Researcher: The target is an HNH endonuclease from Blastococcus, possibly a single domain of it: MPADVRQLVIDRDGHACRRCGAPLPGGRGGSVHHRIPRGMGGTSWAGIHSPALLVLLCGDGTTGCHGHLEANRSAALRLGWLLSRHLFGIDPSDIPLRWDDRPARVYLHHDGTVTHDRPASGSGQ

The starting binder is a nanobody, numbered sequentially along its chain: QVQLVESGGGLVQAGGSLRLSCAASGSISDFELVGWYRQAPGKQRELVAAIIFEWLILYADSVKGRFTLSRDNAKNTVYLQMNSLKPEDTAVYYCNVTKDTPYWGQGTQVTVSS

Predicted structure:
């Protein structure tokens, strides 16, 4: 991962775990999670390191929130922390991060910005 | 293994309505996406509307406010209510269900005459 992309993700996520809020100053004690599992042969579009696909989490592939998501792939997929490669024609920036204990939704955009949304219960919009 | 049965396509005048149905056979209790795509002649297949993990509903900008995606949980059936149809909605409409791999229906033709 390019160092400038890693730094952008750390800064975008406020030097904290996006999932649990644990402080990660400079990204220390955390790792950058890739929402789409990478296959052999890479991708043909520049978006393999798009900020929409990347999120700062505490721990690593076996510890913390990062390790928890890796051990609980079905829940990670359901809540948007992991994205299926087979969702044809759907932009990753349209699938928010979600929590099962609160109504918050966080959209990660390709330009490195973030939108926060909390849908109202029973809304028609 | 998922098999998809599409119905409801046809010819309709502009301003009219159609309701598409897609019934999934077999067990799909934990699908990642169910929805509708369309392909007009000379164009690439595009998303129309999809339910992702039973909580996220996405619509193409061109159909927002006119099309409504809904589901009958008891029948594992998804519906696309298409109102205020326009000639540019003319396409073959495909049902898609994705669990670990995408499954496609054979498509149903929707033709909107001016």

Where does it sit?

Modeller: On a patch of helix, loop and strand, where the target's Leu77, Leu87, Phe88, Ile90, Ile95 and Pro96 lie near its Arg78, Arg98 and Arg105. The binder uses its CDR loops and some framework residues. All structures and binding outcomes here are computed, not measured.

Researcher: The binder's Leu33, in CDR1, touches target Leu87 and Ile90, and its Phe53, in CDR2, touches target Leu77 and Arg78. Would valine in place of Leu33 and tryptophan in place of Phe53 make it stickier?

Modeller: No, predicted binding is about unchanged, so we keep the start. Val33 reaches only Ile90, while Trp53 adds a hydrogen bond to Leu77's backbone, perhaps compensating.

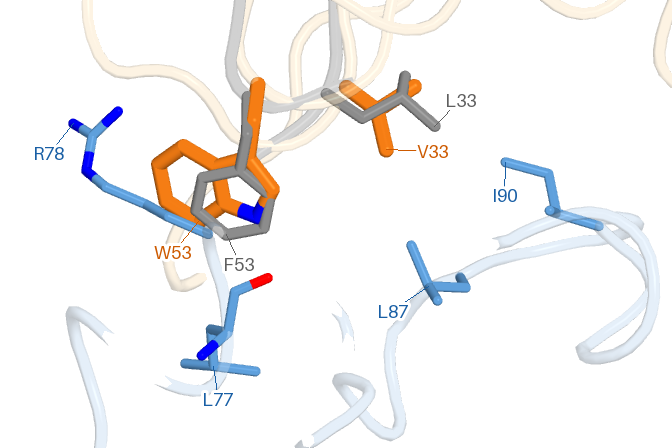
Tryptophan at 53 and valine at 33 near target Leu77, Arg78, Leu87 and Ile90, with old side chains gray, new ones orange and the target blue. These views use one predicted model apiece and draw its polar contacts as dashes; a bond that most other predictions lack is treated as absent in the text.

Researcher: At those same contacts, is binding lost with threonine in place of Leu33 and tyrosine in place of Phe53?

Modeller: Yes, predicted binding declines. Tyr53 hydrogen-bonds to target Ser84's backbone, but Thr33 only grazes Leu87. A small polar residue probably covers that greasy spot poorly.

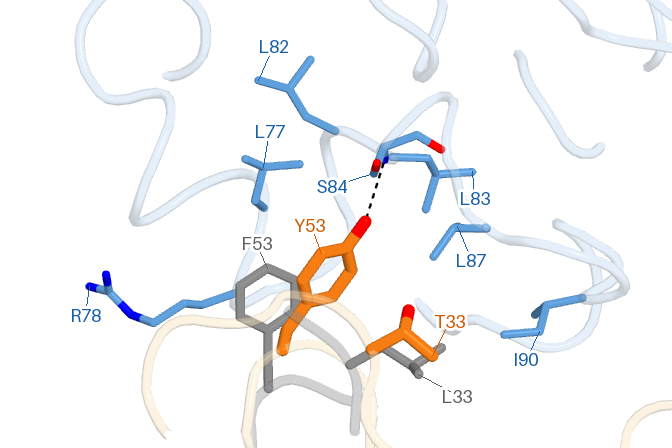
Tyrosine at 53 and threonine at 33 near target Leu77, Arg78, Ser84, Leu87 and Ile90.

Researcher: Leu58, in CDR2, rests on target Ile90 and Asp94, and Pro102, in CDR3, on target His86. What happens with tyrosine in place of Leu58 and phenylalanine in place of Pro102?

Modeller: Predicted binding falls sharply. No reliable complex emerges, so crowding by either ring is only a guess.

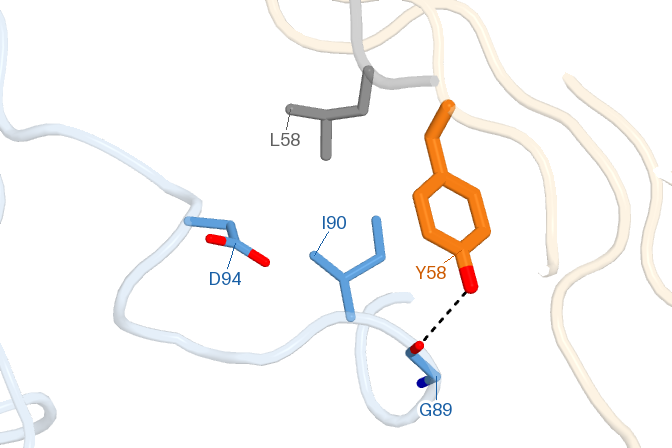
Tyrosine at 58 near target Gly89, Ile90 and Asp94.

Researcher: Binder Thr98 also touches His86. Do tryptophan in place of Leu58 and serine in place of Thr98 give the target a stronger partner?

Modeller: No, a far weaker one is predicted, again with uncertain placement. Both designs put a ring at 58, suggesting limited room, though neither isolates it.

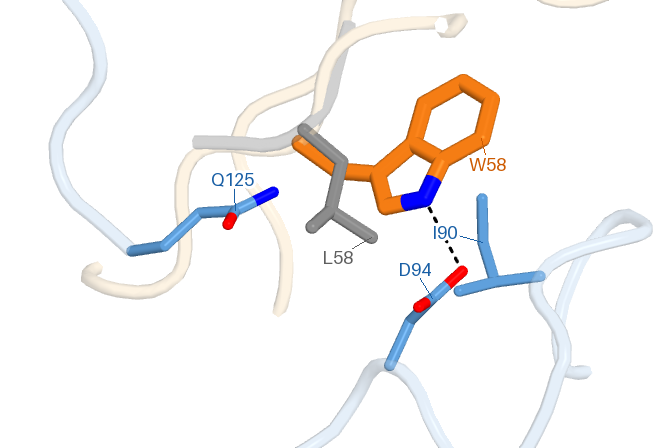
Tryptophan at 58 near target Ile90 and Asp94.

Researcher: Glu32, in CDR1, hydrogen-bonds to target Ser84. Trp55, in CDR2, bonds to target Arg78's backbone and lies against Pro96, Arg98 and Arg105. Are glutamine in place of Glu32 and aspartate in place of Trp55 likely to make the binder stickier?

Modeller: Yes, likely stickier, and this becomes the best design so far. Gln32 hydrogen-bonds to the backbone of target Leu77, Leu82 and Ser84, and Asp55 forms salt bridges with Arg98 and Arg105. An amide can donate hydrogen bonds where a carboxylate cannot, and an acid complements arginines, so both may help.

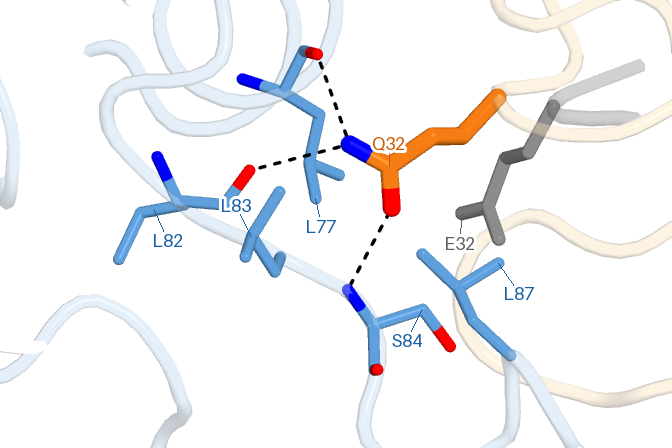
Glutamine at 32 near target Leu77, Leu82, Leu83, Ser84 and Leu87.

Researcher: In that design, Leu33 still touches Leu87 and Ile90, and CDR2's Ile52 touches target Ile95. Is binding lost with isoleucine in place of Leu33 and valine in place of Ile52?

Modeller: Yes, it declines in the prediction. Both keep their partners, so the contacts explain little, though Gln32 loses touch with target Leu87.

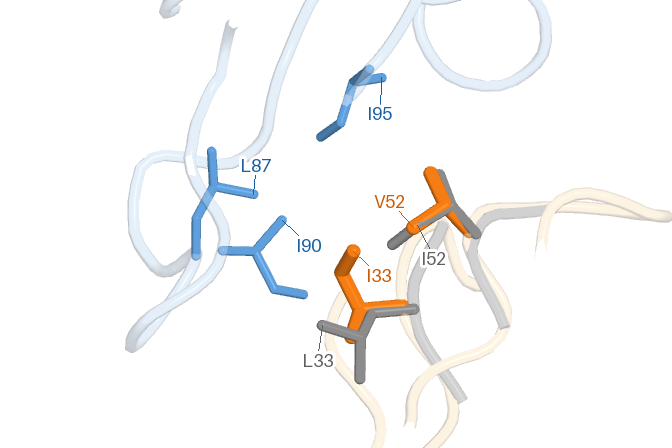
Isoleucine at 33 and valine at 52 near target Leu87, Ile90 and Ile95.

Researcher: What about valine in place of Ile52, against Ile95, with glutamate in place of Asp55, which bridges Arg98 and Arg105?

Modeller: Modelled binding decreases. Val52 still meets Ile95, but Glu55 pairs only with Arg105. The longer acid may fit less well, or valine, shared with the previous design, may be too small.

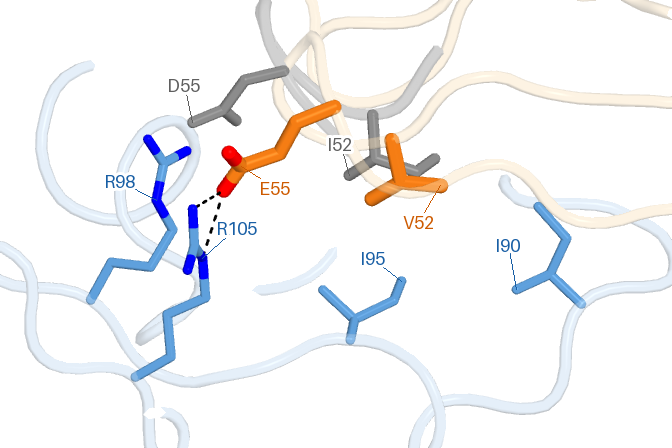
Glutamate at 55 and valine at 52 near target Ile95, Arg98 and Arg105.

Researcher: Ala50, in CDR2, just brushes target Ile90, and Pro102 meets His86. Do leucine in place of Ala50 and leucine in place of Pro102 make a stronger partner?

Modeller: No, a much weaker one is predicted. The leucines contact Ile90 and His86 respectively, but the binder's Gln32 and Leu33 lose target Leu87. The added bulk may prop the surfaces apart.

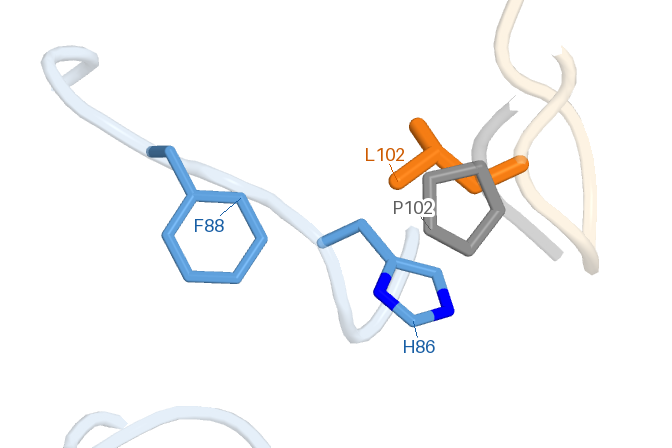
Leucine at 102 near target His86 and Phe88.

Researcher: Gln32 bonds to the target backbone, and Leu58 now touches Asp94. Would leucine in place of Gln32 and asparagine in place of Leu58 make it stickier?

Modeller: No, likely less sticky. Leu32 lies against target Leu77 and Arg78, and Asn58 against Ile90. Leucine's side chain cannot replace the amide's hydrogen bonds, a plausible cost.

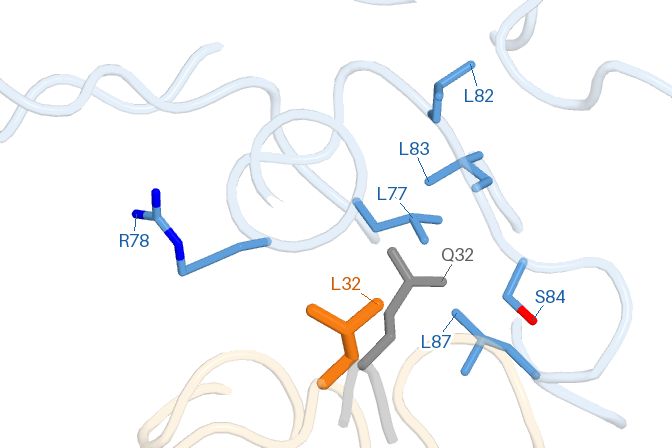
Leucine at 32 near target Leu77, Arg78, Leu82 and Ser84.

Researcher: Is binding lost with glutamate in place of Leu33, beside Leu87 and Ile90, and glutamate in place of Asp55, beside the arginines?

Modeller: Yes, predicted binding declines steeply, with no dependable arrangement. Glu55 appeared earlier in a milder loss, so burying a charge at 33 is the likelier cause.

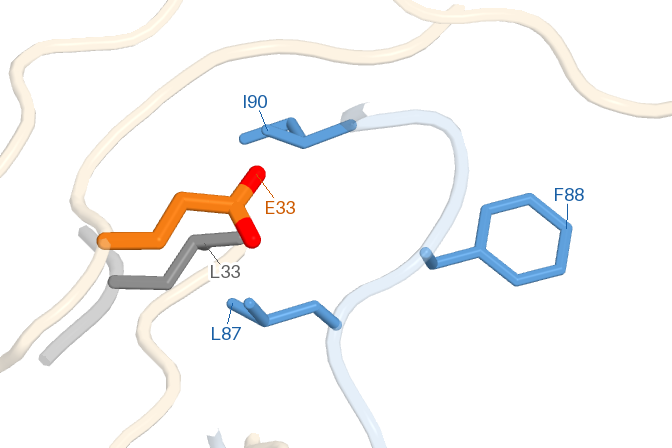
Glutamate at 33 near target Leu87, Phe88 and Ile90.

Researcher: Phe53 now spans target Leu77 to Gly80. What happens with tyrosine in place of Phe53 and leucine in place of the backbone-bonding Gln32?

Modeller: Expected binding decreases. The binder shifts, Tyr53 keeps only Leu77 and Arg78, and Leu32 skims Ser84 and Leu87. The missing amide may again matter.

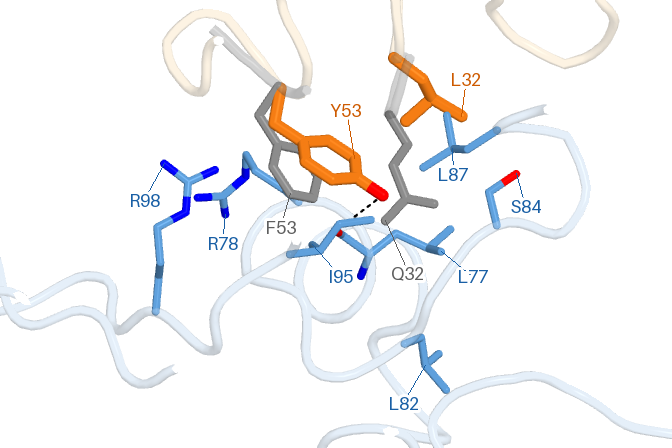
Tyrosine at 53 and leucine at 32 near target Leu77, Arg78, Ser84 and Leu87.

Researcher: Leu56, in CDR2, rests on target Pro96, and Pro102 on His86. Do glutamate in place of Leu56 and asparagine in place of Pro102 make a stronger partner?

Modeller: No, a weaker one is predicted. Yet Glu56 forms salt bridges with target Arg105 and Arg118 and a hydrogen bond to Tyr107, while Asn102 bonds to His86's backbone. These may not repay the cost of shedding water and losing nonpolar packing.

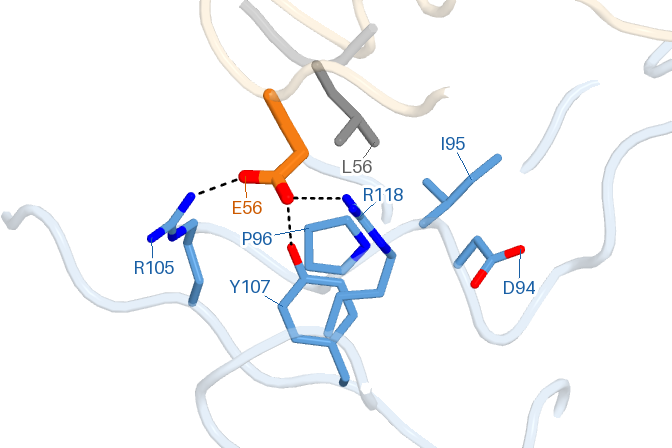
Glutamate at 56 near target Pro96, Arg105, Tyr107 and Arg118.

Researcher: Would leucine in place of Ile52, at Ile95, and serine in place of Pro102, at His86, make it stickier?

Modeller: No, likely unchanged, so neither is kept. Both contacts become faint, while the binder's framework Arg45 and Trp104 pick up target Phe88, possibly balancing that.

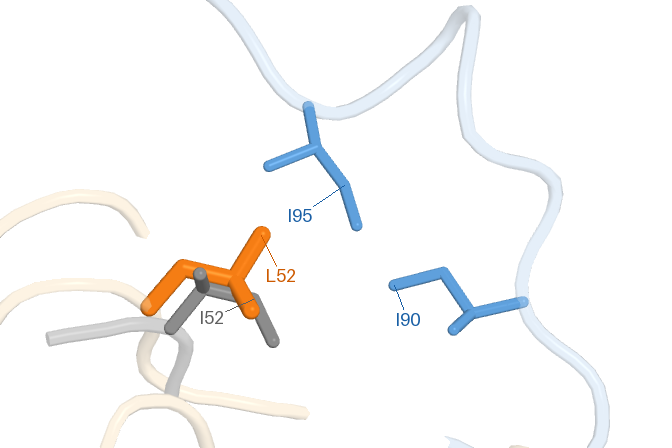
Leucine at 52 near target Ile90 and Ile95.

Researcher: Is binding lost with tyrosine in place of Gln32 and threonine in place of Phe53, both beside target Leu77?

Modeller: No, predicted binding is roughly preserved, though we don't adopt them. Tyr32 lies against target Leu77, Ser84 and Leu87. Thr53 hydrogen-bonds to target Arg98 and Arg78's backbone, perhaps offsetting the bonds lost at 32.

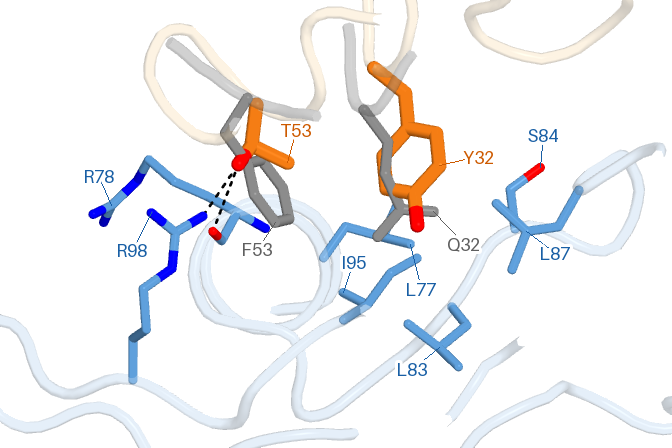
Threonine at 53 and tyrosine at 32 near target Leu77, Arg78, Ser84, Leu87 and Arg98.

Researcher: What happens with phenylalanine in place of Gln32, at the target backbone, and isoleucine in place of Leu56, at Pro96?

Modeller: Computed binding decreases. Ile56 keeps Pro96 and adds target Arg105, but Phe32 meets Ile95 instead of the backbone, and Asp55 loses Arg98. Those lost polar links probably contribute.

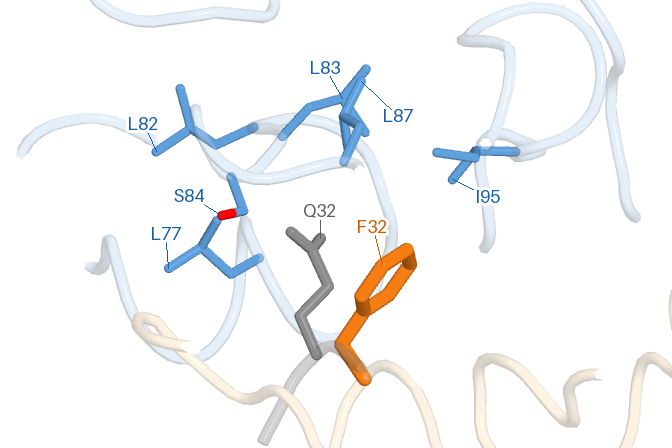
Phenylalanine at 32 near target Leu77, Leu82, Ser84 and Ile95.

Researcher: Do leucine in place of Phe53, along Leu77 to Gly80, and alanine in place of Pro102, at His86, make a stronger partner?

Modeller: Yes, a stronger one is predicted, making this the best design so far. Leu53 nestles among target Leu79, Gly80, Ile95, Pro96 and Arg98, and its backbone hydrogen-bonds to Arg98. Ala102 hardly meets His86, and Asp55 keeps only Arg98. Leucine may fit where a ring cannot, though alanine could share the credit.

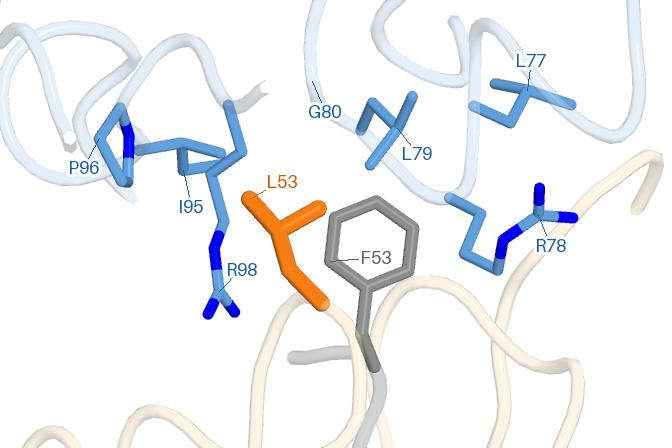
Leucine at 53 near target Leu79, Gly80, Ile95, Pro96 and Arg98.

Researcher: From there, would serine in place of Ile52, at Ile95, and alanine in place of Asp55, at Arg98, make it stickier?

Modeller: No, likely far less sticky. Neither holds a lasting contact, and Leu53 slips off target Leu79, Gly80 and Ile95. Its neighbours probably help seat it.

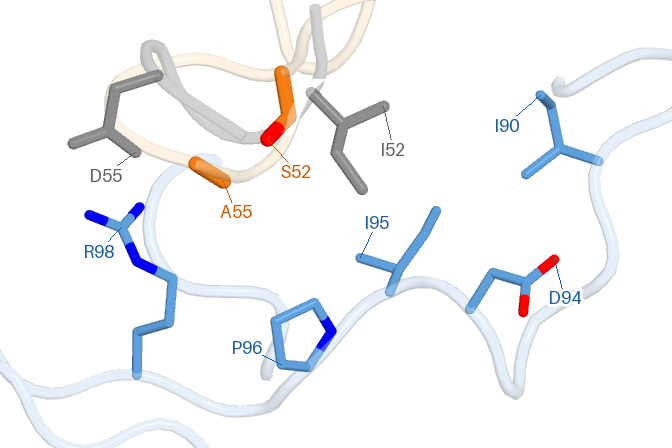
Serine at 52 and alanine at 55 near target Ile95, Pro96 and Arg98.

Researcher: Which design is best overall?

Modeller: The one carrying Gln32, Leu53, Asp55 and Ala102, with a confidently modelled interface and far better predicted binding than the start: QVQLVESGGGLVQAGGSLRLSCAASGSISDFQLVGWYRQAPGKQRELVAAIILEDLILYADSVKGRFTLSRDNAKNTVYLQMNSLKPEDTAVYYCNVTKDTAYWGQGTQVTVSS

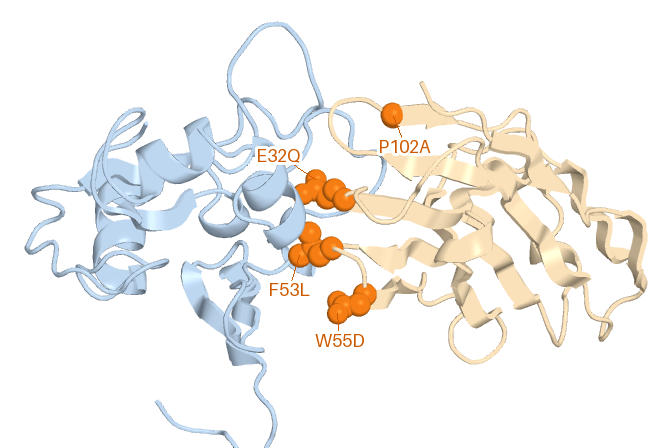
The final complex, target pale blue and binder pale orange, with side chains that differ from the start as orange spheres.

Researcher: What does this target want from a binder?

Modeller: The predictions favor glutamine at 32 for the target backbone around Leu77, Leu82 and Ser84, and aspartate at 55 for target Arg98. They favor aliphatic side chains at 33, 52, 53, 56 and 58, covering target Leu87, Ile90, Ile95 and Pro96, and a small residue at 102. The binder's Tyr37, Arg45 and Trp104 surround target Phe88, while its CDR3 holds Ser84 and His86.

They disfavor polar or charged residues at 33, shrinking 52, rings at 58, bulk at 50 or 102, and leucine or phenylalanine at 32. Since the swaps come in pairs, each single-position preference remains an inference.